Side-chain changes in a minibinder against a bacterial HTH hxlR-type domain-containing protein

The site on this bacterial HTH hxlR-type domain-containing protein posed a mixed chemical problem. Exposed leucines lay beside a short loop, among several glutamates and aspartates and a few arginines. A binder covering such a surface has to shield hydrocarbon from water without leaving charged groups buried and unpaired. All structures and outcomes here were computed, and no affinity measurement supports them.

Target sequence: MSEPYDKGDTFCPSYHHAVEMIGKRWSGVILRELLLGASRYSQLRSAIPSLTDKMLAARLQELEAEGMVTRTVVDSVPVRVEYALTDKGRDLEATITVLSEWADRWYPDGPDRPV

Starting binder sequence: GDYSELVERFLRSLLPAAVKNPGIAGLAIRRFNHQLRFRYGVPRAEAVRESTALHESLFRLAVEEARRRPDGPELIAALREQRERTAEFLRRLQ

Predicted starting complex, target first:
Amino acid sequence: MSEPYDKGDTFCPSYHHAVEMIGKRWSGVILRELLLGASRYSQLRSAIPSLTDKMLAARLQELEAEGMVTRTVVDSVPVRVEYALTDKGRDLEATITVLSEWADRWYPDGPDRPV
Amino acid sequence: GDYSELVERFLRSLLPAAVKNPGIAGLAIRRFNHQLRFRYGVPRAEAVRESTALHESLFRLAVEEARRRPDGPELIAALREQRERTAEFLRRLQ
């Protein structure tokens, strides 16, 4: 028995990348809040109590680099910065929905350990 | 507590998205319930009652809006499926 496991390369770089991107701390939660209508840094910051400014800025920069989020300076009084999902980012809606449903089924009262 | 402002902002801001993407409605109701229970410390029974009321209001408004669209029948079917899954979540939480 030379190969008990399929040698046809079962590793999928695309799936791995997607999991690593949305699986970074807070990335999935940030995407969820943007899907639900958040658009400003302060809205995201306040939605996630344990999120630091340093972490939020890093995650938004990473999501922007991935083409998931755009950052726009809006000409208003006072001037504000808005974040919005791209079409690529919005395409994750169904995935985030199913994950949220799975999480609520298995963790209805939250995890056993704090986040 | 009085959740009127939270509820009104919720409905006004999310209704168009919920009609286009029924999954958004489910996410929104679950997030509202989570805010009540985990952020505001609202007792489970009260949070379920408030979430159920909001869910029914959102569903009714979303179906009404969906009827005015060319893809209305498909959207209404998806909204009904979402309604059942979200109602099950709320029942299990009870």

The binder had 94 residues in four helices and met the target mainly through helix 2. Each mutant was made from, and compared with, the best design so far, called the template.

F89H changed a residue in binder helix 4 whose ring rested against target Asp104. It was predicted to be deleterious and was dropped. The mutant could not be placed on the target with confidence. Histidine is smaller and more polar than phenylalanine, and probably supported this packing less well.

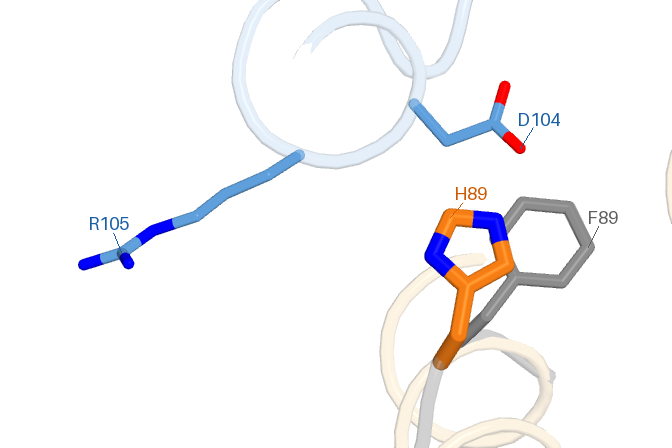
F89H laid onto the template's pose near target Asp104 and Arg105, with the old side chain gray, the new one orange and target residues blue. Each close-up shows one of several predicted models, with close polar atoms joined by dashes; the discussion ignores those that don't recur across predictions.

Binder Leu27, in helix 2, lay against target Arg32, Leu36, Ile96 and Thr97. The change L27S was expected to reduce affinity, so leucine stayed. No reliable complex emerged, but a short hydroxyl side chain would probably leave this largely nonpolar patch uncovered.

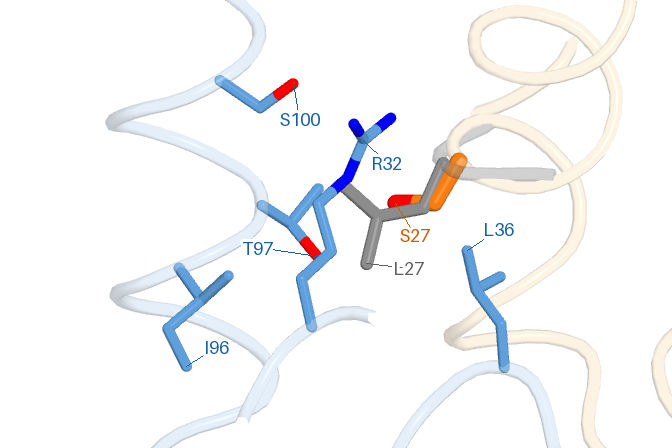
L27S with target Arg32, Leu36, Ile96, Thr97 and Ser100.

R92Q removed a positive charge in binder helix 4 that sat close to target Arg105. It was predicted to be neutral, and the template was unchanged. Glutamine made no lasting contact with the target. The repulsion between the arginines was presumably weak, perhaps screened by water.

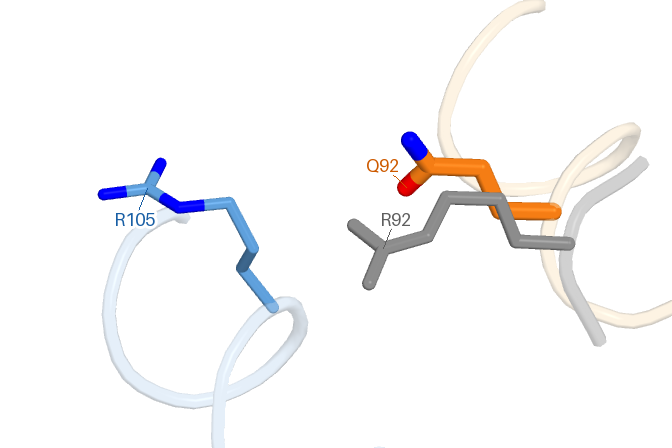
R92Q beside target Arg105.

In binder helix 2, Arg30 formed a salt bridge with target Asp104 and leaned on target Glu101. R30Q was predicted to be severely damaging and was discarded. Its binding mode was uncertain. Glutamine can form hydrogen bonds, but it lacks the charge and reach that likely suited these acidic neighbours.

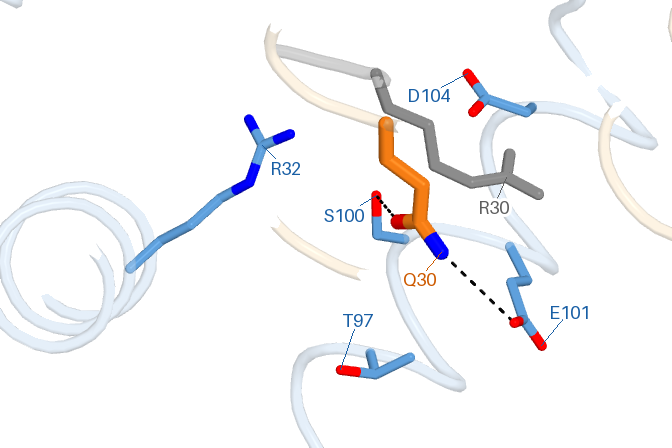
R30Q with target Arg32, Thr97, Ser100, Glu101 and Asp104.

R30Y put an aromatic ring in place of the same arginine, the partner of target Asp104. The predicted effect was negative, and arginine was retained. Again no dependable pose was found. Since neither an amide nor a phenol could stand in, the positive charge probably mattered.

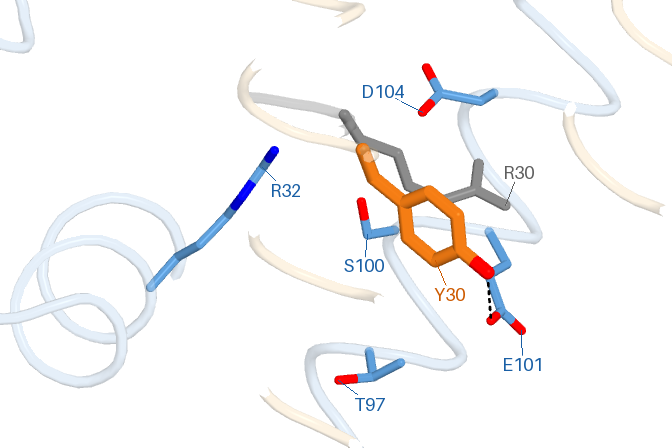
R30Y near target Glu101 and Asp104.

A53R introduced a long, charged side chain into binder helix 3, where alanine had no persistent contact with the target. It was predicted to be tolerated, with no gain, and was not adopted. The arginine also found no target partner, suggesting that positive charge added away from the site offered little.

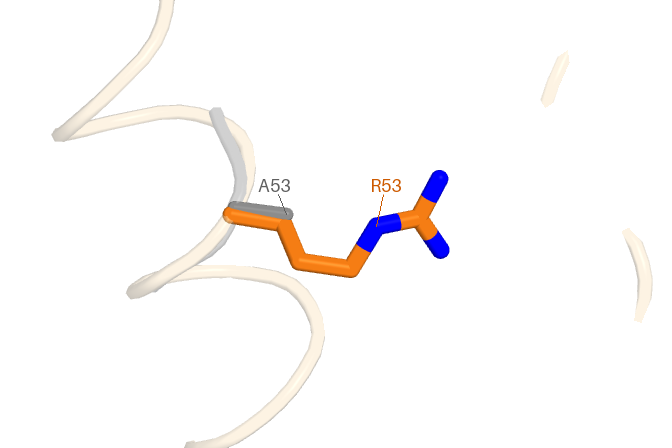
A53R, with no target residue close enough to draw.

Binder Leu14, in helix 1, rested on target Leu36. The change L14R was expected to enhance affinity, and this mutant became the template. Arginine kept the contact and added a hydrogen bond to the backbone of target Leu36. Its hydrocarbon stem apparently did leucine's job while its tip reached a polar group that leucine could not use.

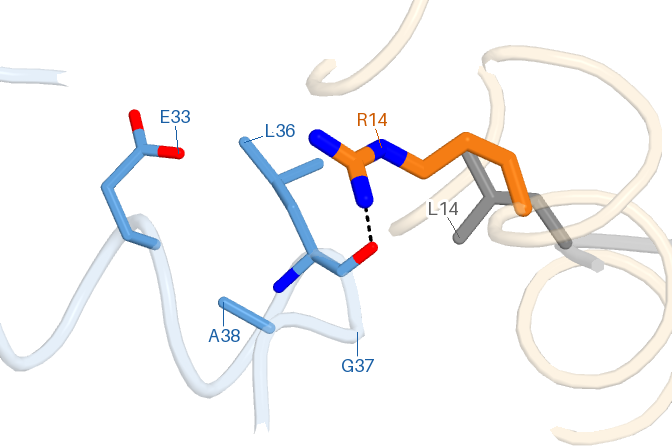
L14R with target Glu33, Leu36, Gly37 and Ala38.

R30Y was then made in the template carrying Arg14, again replacing the arginine that met target Glu101 and Asp104. It was predicted to be strongly deleterious and was dropped. The complex could not be modelled confidently. The new hydrogen bond from helix 1 evidently did not make up for losing the salt bridge.

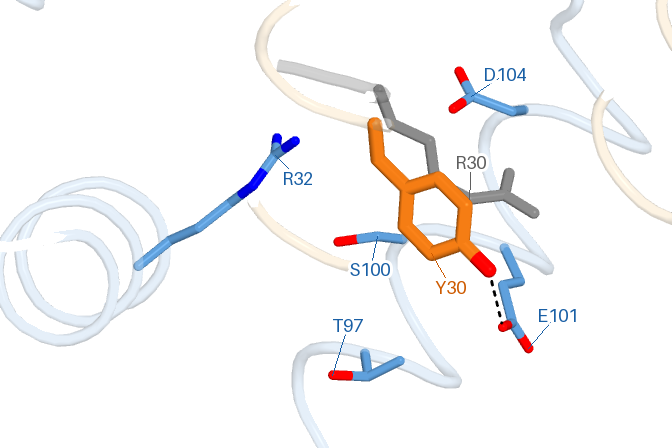
R30Y in the Arg14 template, near target Glu101 and Asp104.

H55N altered a histidine in binder helix 3 that had no regular target partner. The predicted effect was negative, so histidine stayed. Asparagine did not engage the target either, but binder Asn21 lost its contact with target Glu93. An indirect effect through the packing of the binder's helices was possible, though the contacts did not establish it.

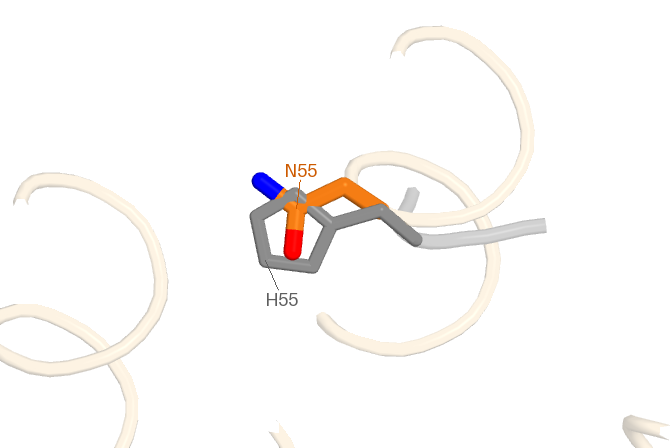
H55N, with no target residue near enough to show.

Binder Ala28, in helix 2, only grazed target Leu36. A28Q was expected to reduce affinity and was set aside. Glutamine made the same glancing contact, while binder Arg14 lost both its hydrogen bond and its packing with target Leu36, and binder Leu27 parted from target Arg32. The larger side chain may have crowded its neighbours.

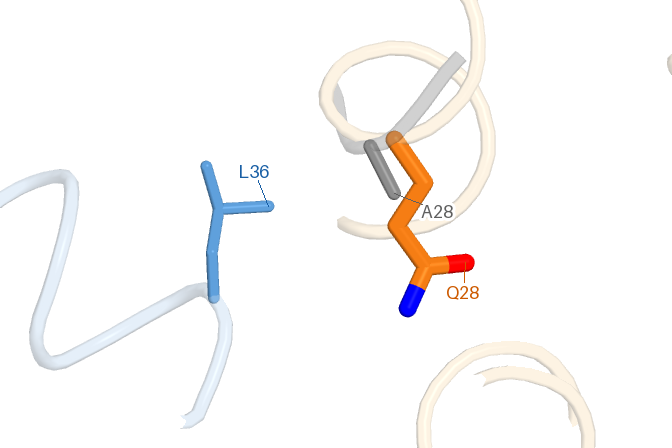
A28Q beside target Leu36.

G23Y placed a large ring in binder helix 2, where glycine had brushed target Glu93 and Thr97. It was predicted to be damaging, and glycine was kept. Tyrosine settled against target Glu93, Ala94 and Thr97, but binder Asn21 and Ile24 both lost contact with that glutamate. The ring seemed to displace packing worth more than its own.

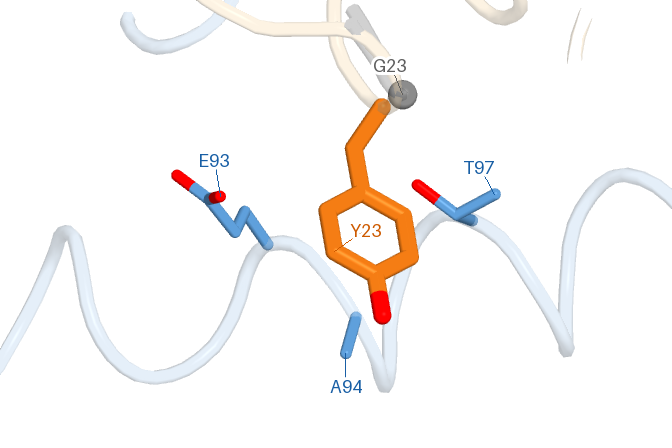
G23Y with target Glu93, Ala94 and Thr97.

Near the end of binder helix 4, Leu93 lightly touched target Pro108. L93Q was predicted to be deleterious and was not carried forward. Glutamine touched the proline just as lightly. Elsewhere, binder Leu27 exchanged target Arg32 for Thr97, and binder Arg31 gained packing against target Glu33. These distant shifts gave no clear explanation.

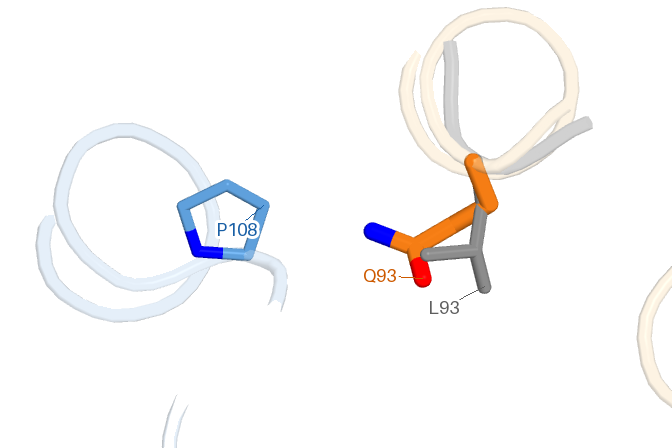
L93Q beside target Pro108.

R31W replaced an arginine in binder helix 2 that formed a salt bridge with target Glu33 and lay against target Leu36. It was predicted to be highly advantageous and entered the template. Tryptophan rested on target Leu36, and binder Arg14 took over the salt bridge. Binder Leu27 lost contact with target Arg32 and Leu36, as did binder Asn21 with target Glu93. The broad ring probably covered the leucine better while the glutamate stayed paired, so the benefit may have depended on Arg14 being present.

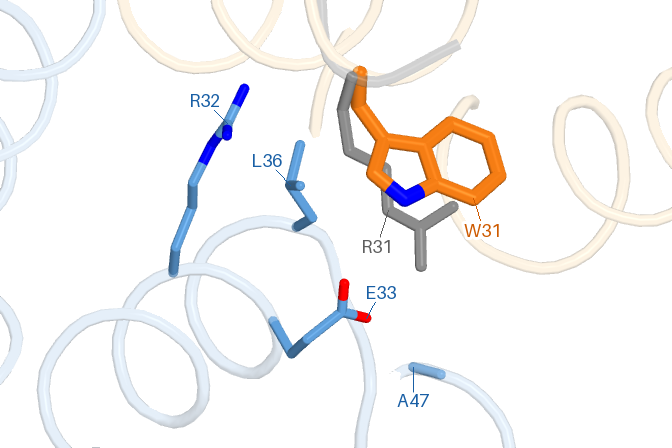
R31W with target Arg32, Glu33, Leu36 and Ala47.

R12E reversed a charge in binder helix 1, at a position with no sustained target contact. The predicted effect was positive, and the change was kept. Glutamate made no such contact either, so the interface did not account for the gain. A better charge balance within the arginine-rich binder was one possibility.

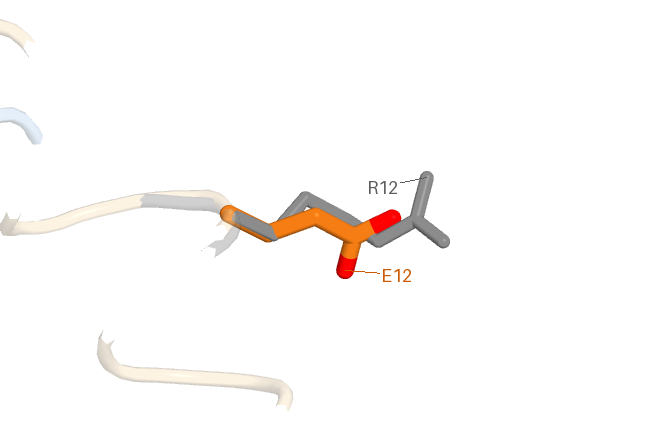
R12E, with no target residue within drawing range.

Binder Arg37, in helix 2, formed a hydrogen bond to the backbone of target Pro108 and a salt bridge with target Asp109. R37D was expected to reduce affinity sharply and was rejected. No trustworthy pose was obtained. Aspartate cannot donate that hydrogen bond and would likely be repelled by the target's carboxylate.

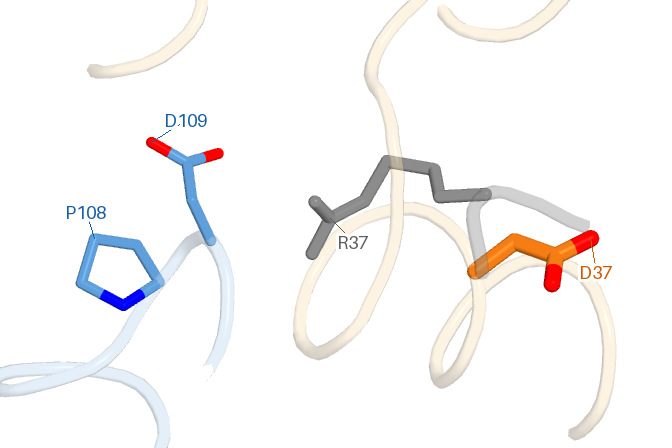
R37D laid onto the template's pose, with target Pro108 and Asp109.

E50I exchanged a glutamate in binder helix 3, which had no stable target contact, for a branched nonpolar residue. It was predicted to be damaging, and glutamate remained. Isoleucine likewise stayed off the target, while binder Ile24 lost contact with target Leu36. The cause was unclear, although the glutamate may have helped to stabilize the binder's fold.

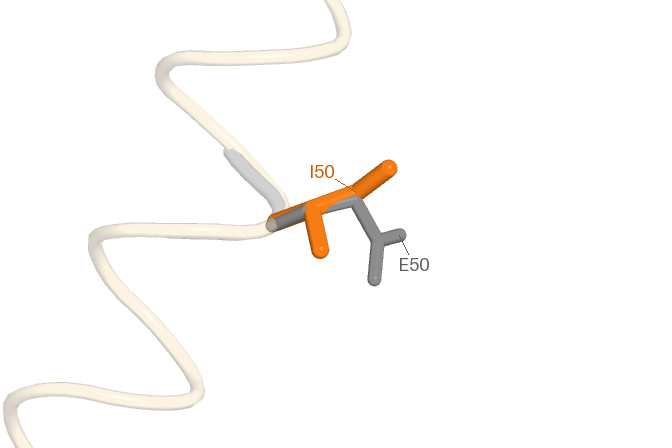
E50I, with no target residue close enough to appear.

In binder helix 1, Ser13 just reached target Leu36 and Gly37. S13I was predicted to be beneficial and joined the template. Isoleucine fitted against target Gly37 and Gln43. Its greater nonpolar bulk probably filled space that serine had left open at the rim of the interface.

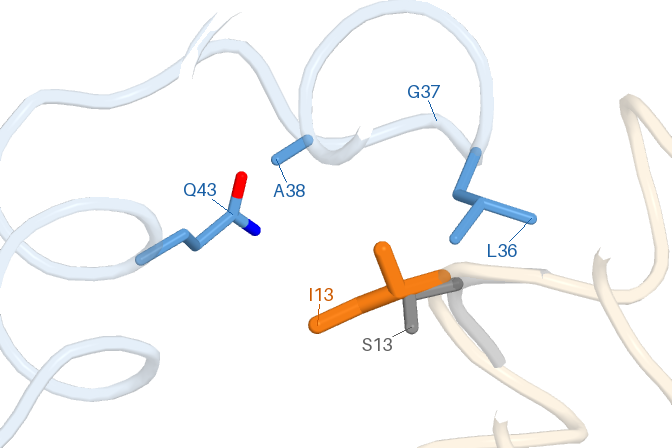
S13I with target Leu36, Gly37, Ala38 and Gln43.

The best design overall carried R12E, S13I, L14R and R31W. Its interface was modelled with confidence, and together the changes were predicted to be highly advantageous relative to the start.

Final binder sequence: GDYSELVERFLEIRLPAAVKNPGIAGLAIRWFNHQLRFRYGVPRAEAVRESTALHESLFRLAVEEARRRPDGPELIAALREQRERTAEFLRRLQ

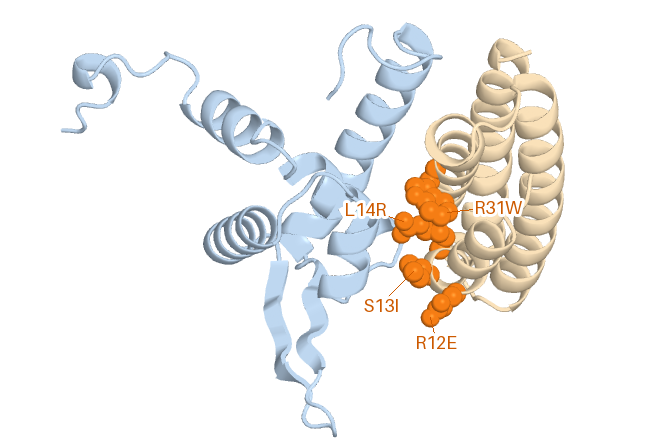
The whole final complex, with the target pale blue, the binder pale orange and the side chains that differ from the start as orange spheres.

The predictions favored a binder that covered target Leu36 with nonpolar surface and met the site's acidic residues with arginines. Around that leucine, this meant tryptophan at binder position 31, isoleucine at 13 against the adjoining loop, and arginine at 14 to reach both the target backbone and Glu33. Leucine was preferred to serine at binder position 27, although this was tested only in the starting design.

On the acidic side, the predictions depended heavily on binder Arg30 facing target Asp104 and on binder Arg37 reaching the target loop at Pro108, and they favored phenylalanine over histidine at binder position 89. Binder Asn21, Ile24, His34, Phe38, Arg44 and Arg85 also made contacts in the final model, but were never varied.

The predictions disfavored removing or reversing the charges at binder positions 30 and 37, and adding bulk at Gly23 or Ala28, where existing contacts were lost. They also favored Glu12, Glu50, His55 and Leu93 in the binder over the alternatives tried, so positions with little or no target contact could not be assumed free to change.